Mutating a nanobody against a LytTR family transcriptional regulator

The surface covered by this nanobody consisted mostly of β-strands, with hydrophobic side chains interspersed among polar and positively charged ones. It belonged to a LytTR family transcriptional regulator from Spirosoma profusum, of which the sequence below may be a single domain. All structures were predicted, and all outcomes were computed from them rather than measured.

Target sequence: MKSTPHLKPHIPDGTPQVSWLLAEGNYTHLHFHNGSQYLLAITLCKVCQRYPYLLRLNKQLAVDPTLIVGWQRLAAKQMIVVLERWGNRQTVVVSRRRIREVRQLLRQIKG

Starting nanobody: QVQLQESGGGLVQPGGSLRLSCAASGFLSSNTTLSWVRQAPGEGREWVSDILIGSDFIFYADSVKGRFTIARDNVKNTLYLLMDSLKSDDTAVYYCARQAISYTPTSGSNAHWGQGTQVTVSS

Folding the sequences together gives this model.
């Protein structure tokens, strides 16, 4: 079994394969539900347009909402989201300008 | 740097209670979460409760809401988990864990784990 991975042409449009996206400067790390990773020389904002099911939490992170196991608004301008992925849990910050949108979406999807 | 020590586990009958302790040595900065995590034999880890340092903000997993209560003693630098109405499904090794809160999951803290304390609920 051997193949040379192609970094981009094998990702089908609109397929919900990506679990979360991380910004690194002008690059975006794509992390897939199957554990594979891909690096694109495209900004996070542009990559998010190709995967509209992802929820942007802050300037560095967009996630598949299925990874969110909890959230709470700590104050008017402070919100956290709890992610769970492969038995690991991490609490991340929602950027202030996105709190309203994230809260509304999470209420609709998860009650 | 930060060391965590759990204690207070034991054998208890269904419906019983236990109090777990997590003593933290060293300083915990703001933007840090302390957590209770449990693992039953042959199962993955389940995150039971989280508390944000510098805040009284607390999460509970749905499986334990109304039965478990987290409490903090800032003088002793100790976190407690009061477990009431225990069920056989609560049988597990319970760990205290520390994580930094960040903007990205891969650049989070080094998770620090204690050794764990066994809780066994059986008739």
């Amino acid at each position: 079994m051997k193949s040379t991975p192609h970094l981009k042409p094998h990702i089908p449009d609109g397929t919900p394969q990506v679990s979360w996206l991380l910004a690194e400067g002008n690059y975006t790390h794509l992390h897939f539900h199957n554990g594979s990773q891909y690096l694109l020389a495209i900004t996070l904002c542009k990559v998010c347009q190709r995967y509209p099911y992802l929820l942007r939490l802050n300037k560095q992170l967009a996630v598949d909402p299925t990874l969110i196991v909890g959230w709470q608004r700590l104050a008017a301008k402070q919100m956290i989201v709890v992610l769970e992925r492969w038995g690991n849990r991490q609490t991340v910050v929602v950027s202030r300008r996105r709190i309203r949108e994230v809260r509304q979406l999470l209420r609709q999807i998860k009650g | 740097q930060v060391q965590l020590q759990e204690s207070g586990g034991g054998l208890v009958q269904p419906g019983g209670s236990l109090r777990l302790s997590c003593a933290a040595s060293g300083f915990l900065s703001s933007n840090t979460t302390l957590s209770w995590v449990r693992q039953a034999p042959g199962e993955g880890r389940e995150w039971v409760s989280d508390i944000l340092i510098g805040s009284d903000f607390i999460f509970y997993a749905d499986s334990v809401k109304g039965r478990f209560t987290i409490a903090r003693d800032n003088v002793k630098n100790t976190l407690y988990l009061l477990m009431d109405s225990l069920k056989s499904d609560d049988t597990a090794v319970y760990y205290c864990a520390r994580q930094a809160i960040s903007y990205t999951p891969t650049s989070g803290s080094n998770a620090h784990w204690g050794q764990g304390t066994q809780v066994t609920v059986s008739s």

Residues were numbered sequentially along each chain, not by an antibody scheme. In the starting model, Asp50 in the binder's CDR2 loop formed a salt bridge with target Arg89, while binder Leu52, Phe57 and Phe59 covered a patch that included target Leu74, Ile80 and Val82. The CDR3 loop ran alongside target Thr91 and Val93 and reached target Trp20 and Leu22. Each trial was compared with its parent, the best design up to that point.

Trial 1. When T106L was modeled, the complex was destabilized, and the parent was kept. Thr106 in CDR3 had made no steady target contact, and the leucine variant could not be placed reliably, so the contacts did not explain the loss.

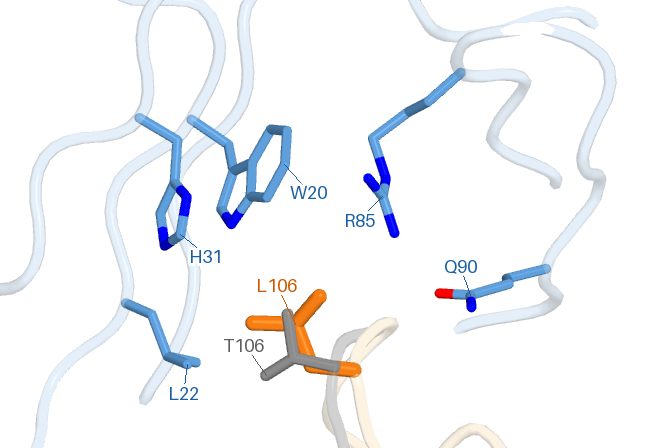
T106L, with the old side chain in gray, the new one in orange, and target Trp20, Leu22, His31, Arg85 and Gln90 in blue. Here and below, any dashes link polar atoms that lie close in one sampled model; the text goes by what most predictions agree on, which may be fewer bonds.

Trial 2. With G54I/S102T, predicted binding went up, and this variant became the parent. In CDR2, Ile54 grazed target Leu74 and Gln78, where glycine had made no steady contact. In CDR3, Thr102 kept serine's backbone-to-backbone hydrogen bond with target Val93 and added another with Thr91. Binder Pro105 also gained contact with target Val92, and binder Thr106 and Gly108 formed hydrogen bonds to target Gln90. A β-branched threonine may have favored strand-like pairing, although neither mutation was tested alone.

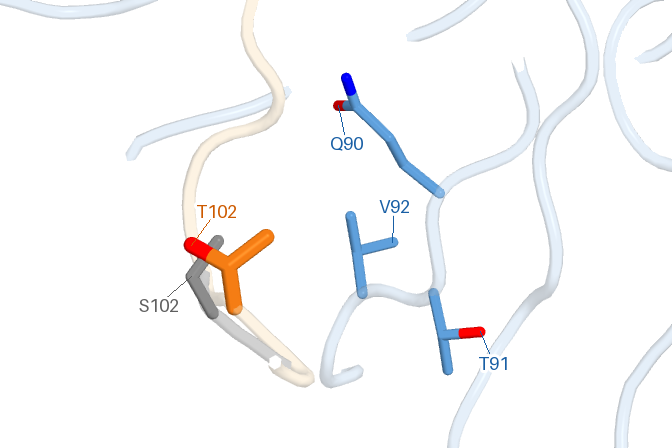
S102T beside target Gln90, Thr91 and Val92.

Trial 3. On evaluation, L52D/Y103F was predicted to bind far more weakly than the parent and was discarded. Binder Leu52 had rested against target Leu74 and Ile80, and binder Tyr103 against target Asn58 and Val93, with a backbone hydrogen bond to Asn58. The variant had no dependable pose. Placing a carboxylate on a hydrophobic patch was a plausible cost, but it could not be separated from the loss of the tyrosine hydroxyl.

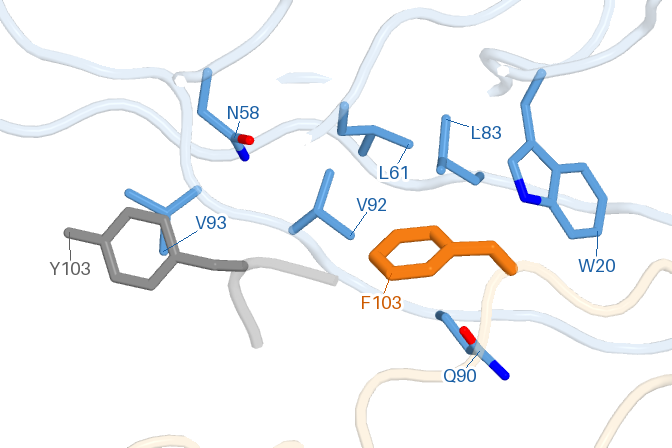
Y103F laid onto the parent's pose, near target Trp20, Asn58, Leu61 and Val93.

Trial 4. The computed verdict on T104E was detrimental, and the parent stood. Binder Thr104 had lain against target Leu22 and Gln60. No reliable pose emerged for glutamate, whose length and charge may have suited the neighboring leucine poorly.

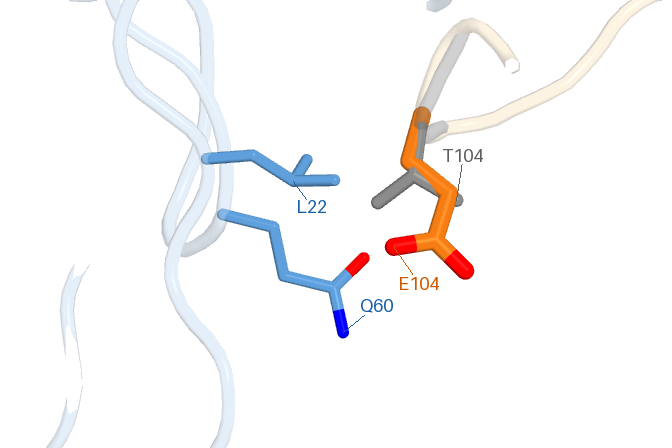
T104E beside target Leu22 and Gln60.

Trial 5. Modeling T102G/Y103R greatly destabilized the complex, and the pair was dropped. In the parent, Thr102 had paired with the backbone of target Thr91 and Val93, while Tyr103 met target Asn58 and Val93. The variant's placement was uncertain. Glycine could have loosened the paired segment, and arginine could have been a poor substitute for the aromatic ring.

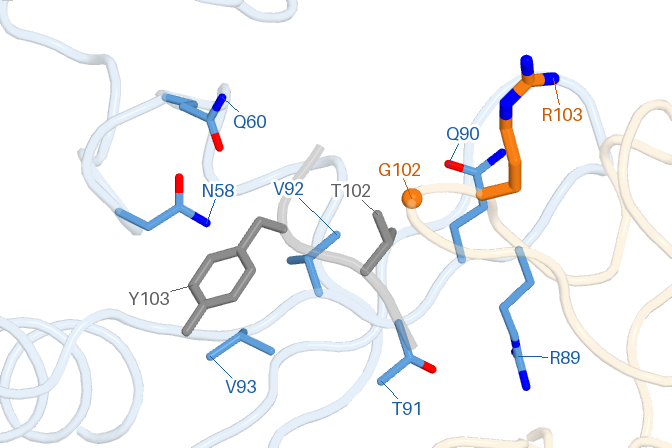
T102G/Y103R laid onto the parent's pose, with target Asn58, Gln60 and Arg89 through Val93.

Trial 6. With G108E/S109D, predicted binding stayed about level, so the parent remained. Binder Glu108 preserved glycine's hydrogen bond to target Gln90, which was made through the backbone. Binder Asp109 only brushed target Asn88, against which serine had packed. The two added negative charges brought no evident advantage.

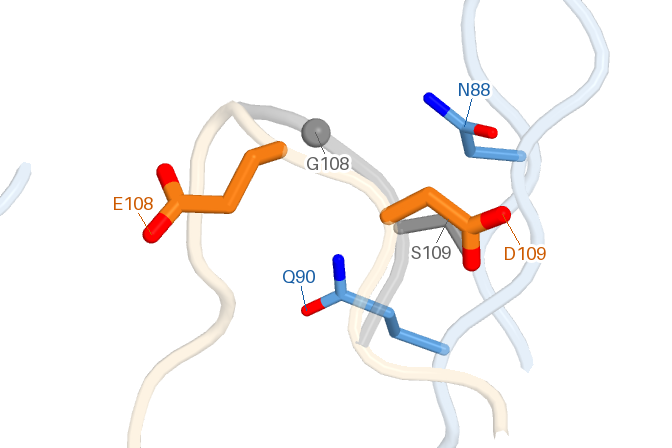
G108E/S109D beside target Asn88 and Gln90.

Trial 7. The T104V variant was predicted to bind about as strongly as the parent and was not adopted. Binder Val104 met target Leu22 and Gln60 just as threonine had. Valine has nearly the same shape but no hydroxyl, so this result and that of T104E suggested that a compact, uncharged side chain mattered more here than hydrogen bonding.

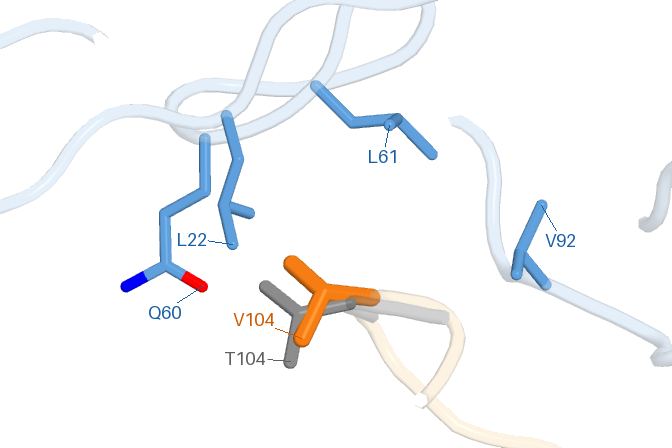
T104V with target Leu22, Gln60, Leu61 and Val92.

Trial 8. The calculation judged G108Y inconsequential, and glycine was retained. Binder Tyr108 made no steady target contact, and the hydrogen bonds to target Gln90 from the backbone at 108 and from binder Thr106 were lost. Binder Pro105 exchanged contact with target Val92 for Leu22. This end of CDR3 apparently could rearrange at little net cost.

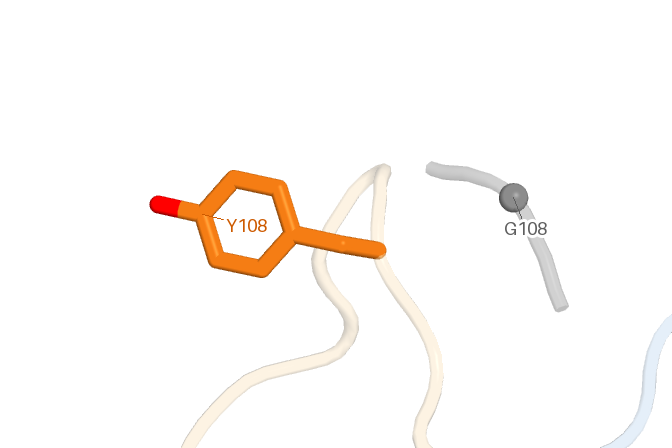
G108Y with the parent laid onto the new pose and no target residue close enough to be drawn.

Trial 9. When S55Y was modeled, the complex became less stable, and the mutation was set aside. Ser55 in CDR2 had only skimmed target Leu74. The tyrosine variant gave no trustworthy pose, but its large ring may have been difficult to accommodate at this edge of the interface.

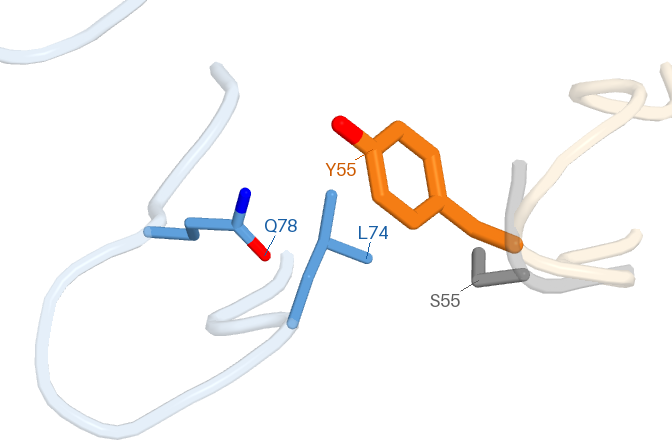
S55Y near target Leu74 and Gln78.

Trial 10. Making T102F/S109R sent predicted binding sharply down, and the parent was kept. Binder Thr102 had supplied the backbone pairing with target Thr91 and Val93, and binder Ser109 had leaned on target Asn88. The variant could not be positioned with confidence. Either a bulky ring in the paired segment or a positive charge near the target's arginines might have been responsible.

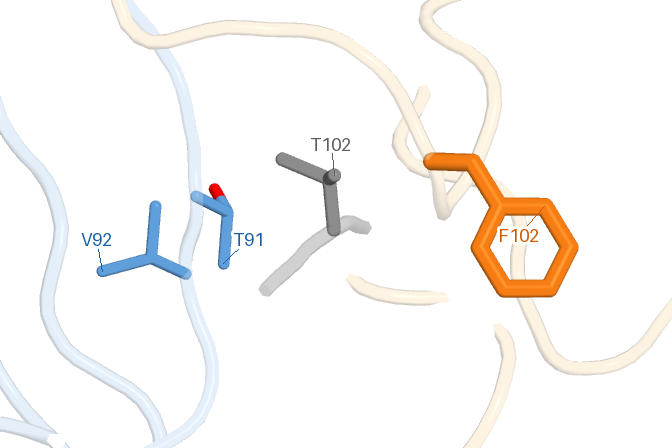
T102F laid onto the parent's pose, beside target Thr91 and Val92.

Trial 11. Once evaluated, D50N/Q99W was expected to bind much more weakly than the parent and was rejected. Both binder positions had held target Arg89, Asp50 through a salt bridge and Gln99 through a hydrogen bond to its backbone; Gln99 had also touched target Gln90. No reliable pose was found. Removing the charge and inserting a large indole probably undermined this anchor, though their separate effects were unknown.

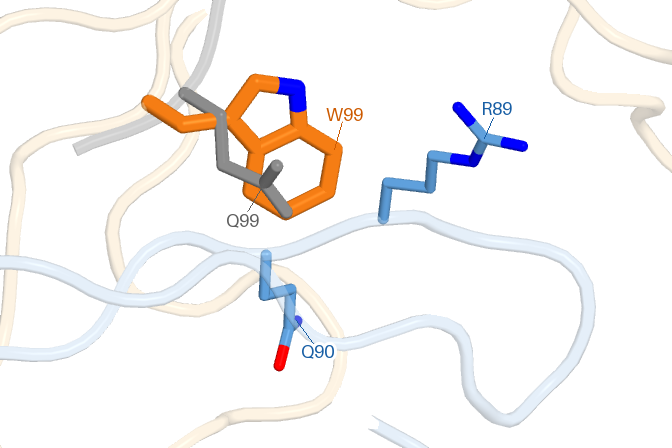
Q99W beside target Arg89 and Gln90.

Trial 12. The computed verdict on S55G/T106V was strongly beneficial, and both mutations were carried forward. Binder Gly55 gave up serine's light contact with target Leu74. Binder Val106 kept the backbone hydrogen bond to target Gln90 but lost the one from threonine's side chain, and binder Pro105 shifted from target Val92 to Leu22. These contacts did not readily explain so large a gain. Glycine may have eased a turn in CDR2, or valine may have settled CDR3 more favorably.

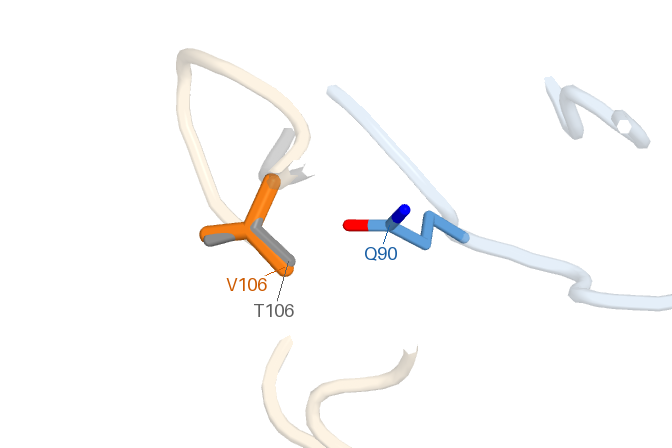
T106V beside target Gln90.

Trial 13. In the model, F59W/N110L greatly destabilized the complex, and the parent stood. Binder Phe59 had packed against target Val82, whereas tryptophan lay against Gly70 and Gln72. Binder Leu110 lost asparagine's faint contact with target Gln90, and the backbone hydrogen bond from binder Gly108 to Gln90 also disappeared. Changes in either loop could have contributed.

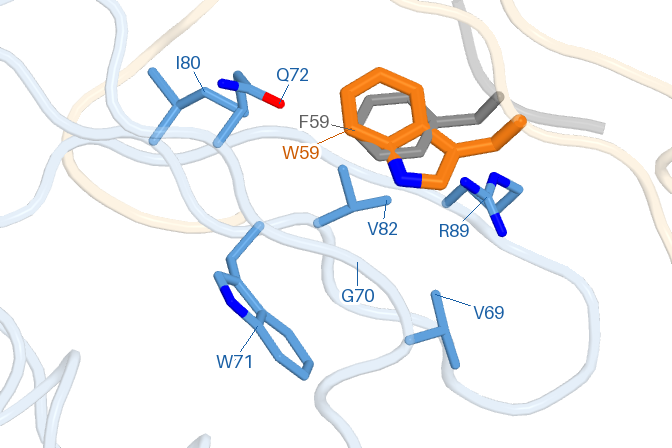
F59W with target Gly70, Trp71, Gln72, Val82 and their neighbors.

Trial 14. With V106Y/G108Y, predicted binding fell steeply, and neither mutation was kept. Binder Tyr106 reached target Leu22 and His31, forming a hydrogen bond with the histidine, and binder Tyr108 rested on target Gln90. However, both positions lost their backbone hydrogen bonds to Gln90, and binder Pro105 lost contact with target Leu22 and Leu83. Since G108Y alone had been tolerated and T106L had not, albeit in earlier parents, bulk at 106 was the likelier cause.

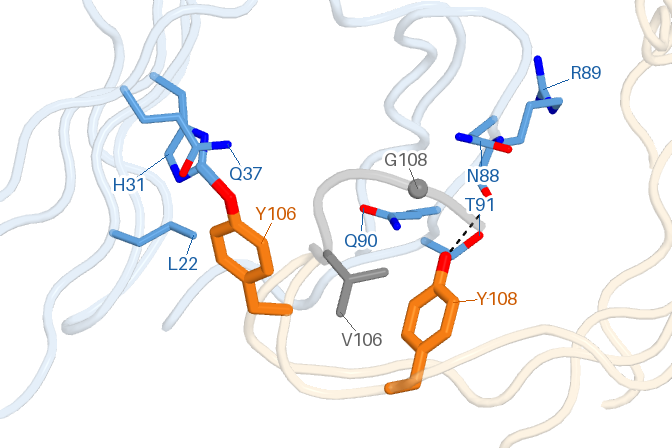
V106Y/G108Y with target Leu22, His31, Gln37 and Asn88 through Thr91.

Trial 15. The T33V variant was predicted to bind more strongly than the parent and replaced it. This CDR1 position made only glancing contact with target Thr91 both before and after, so no new contact explained the gain. Exchanging a hydroxyl for a methyl group may have improved local packing or lowered the cost of excluding water.

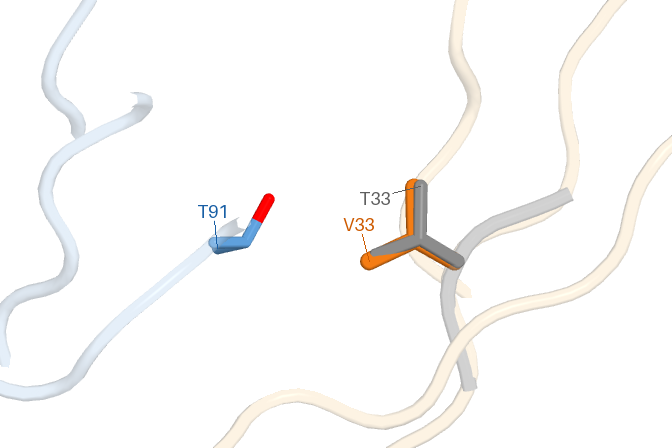
T33V beside target Thr91.

Trial 16. By calculation, F59W/T102V was inconsequential, and the parent was retained. Binder Trp59 kept phenylalanine's contact with target Trp71 but traded Gly70 and Val82 for Gln72. Binder Val102 preserved the backbone pairing with target Thr91 and Val93, consistent with a β-branched residue suiting that position. Binder Tyr103 left target Val93 and gained a hydrogen bond to the backbone of target Lys59. Tryptophan at 59 was thus tolerated in this setting, although opposing effects might have canceled.

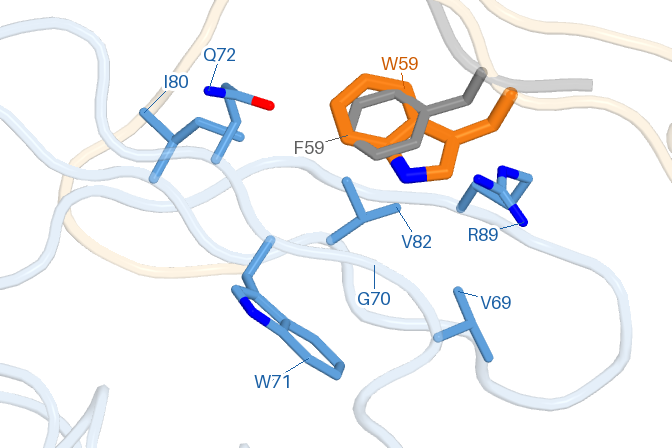
F59W with target Val69 through Gln72, Ile80, Val82 and Arg89.

Trial 17. When Q99Y was modeled, the complex was destabilized, and glutamine was kept. Binder Tyr99 formed a hydrogen bond with target Thr91 in place of glutamine's bond to the Arg89 backbone, and binder Pro105 lost contact with target Leu83. Together with trial 11, this suggested that a large aromatic residue could not reproduce glutamine's fit.

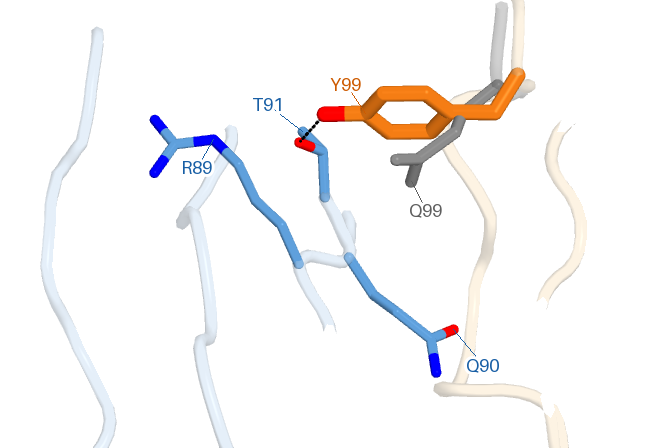
Q99Y beside target Arg89, Gln90 and Thr91.

Trial 18. Making F57W/S109T lowered predicted binding greatly, and the pair was discarded. Binder Trp57 kept phenylalanine's contact with target Gln72 but moved from Leu74 to Val82, while binder Phe59 lost target Gly70 and Val82. Binder Thr109 sat more fully against target Asn88 than serine had. The larger ring may have displaced its neighbor Phe59, although the mutations were not separated.

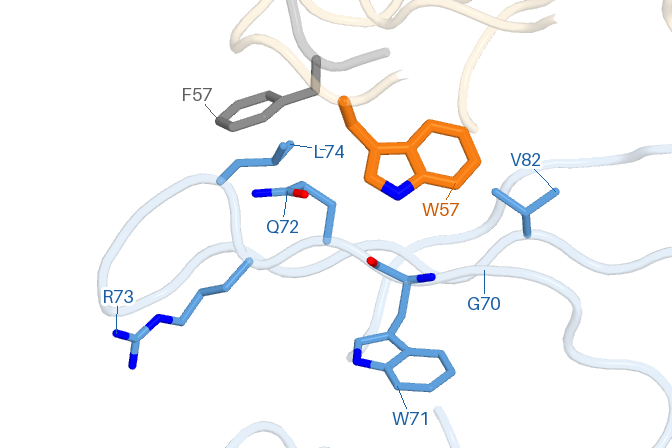
F57W with target Gly70 through Leu74 and Val82.

The best design came from trial 15 and carried T33V/G54I/S55G/S102T/T106V. It was predicted to bind far better than the starting nanobody, and its interface was modeled with confidence.

Final nanobody: QVQLQESGGGLVQPGGSLRLSCAASGFLSSNTVLSWVRQAPGEGREWVSDILIIGDFIFYADSVKGRFTIARDNVKNTLYLLMDSLKSDDTAVYYCARQAITYTPVSGSNAHWGQGTQVTVSS

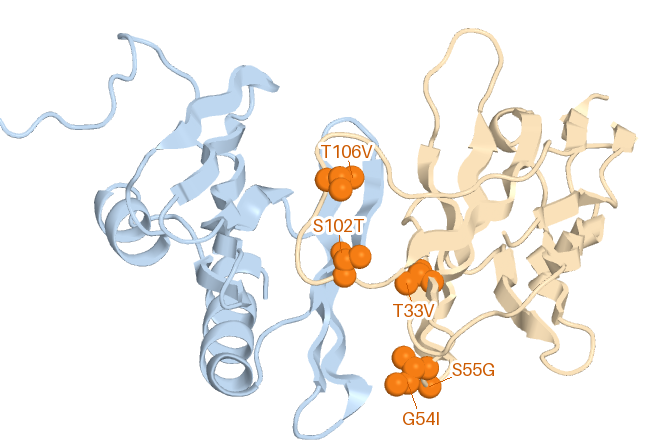
The final complex, with the target in pale blue, the binder in pale orange and the side chains that differ from the start as orange spheres.

Against this target, the predictions favored a CDR3 that paired with the backbone of target Thr91 and Val93 through a β-branched residue at binder position 102. Beside it, binder Ile101 and Tyr103 supplied packing, position 104 suited a compact, uncharged side chain, and Pro105 nestled among target Trp20, Leu22, Leu61 and Leu83. Binder Val106 and Gly108 held target Gln90 through their backbones, and binder Ser107 formed a hydrogen bond with target Gln37.

Elsewhere, the predictions favored keeping binder Trp47, Asp50 and Gln99 around target Arg89, and the hydrophobic binder residues Leu52, Phe57 and Phe59 over target Leu74, Ile80 and Val82. Valine at binder position 33 helped on its own, whereas Ile54 with Thr102, and Gly55 with Val106, were supported only as pairs. The predictions disfavored bulky side chains at binder positions 55, 99 and 106 and glutamate at 104. With less certainty, because they were tested only in pairs, they also disfavored losing the charge at 50, adding one at 52 or 103, placing glycine or phenylalanine at 102, and enlarging the ring at 57.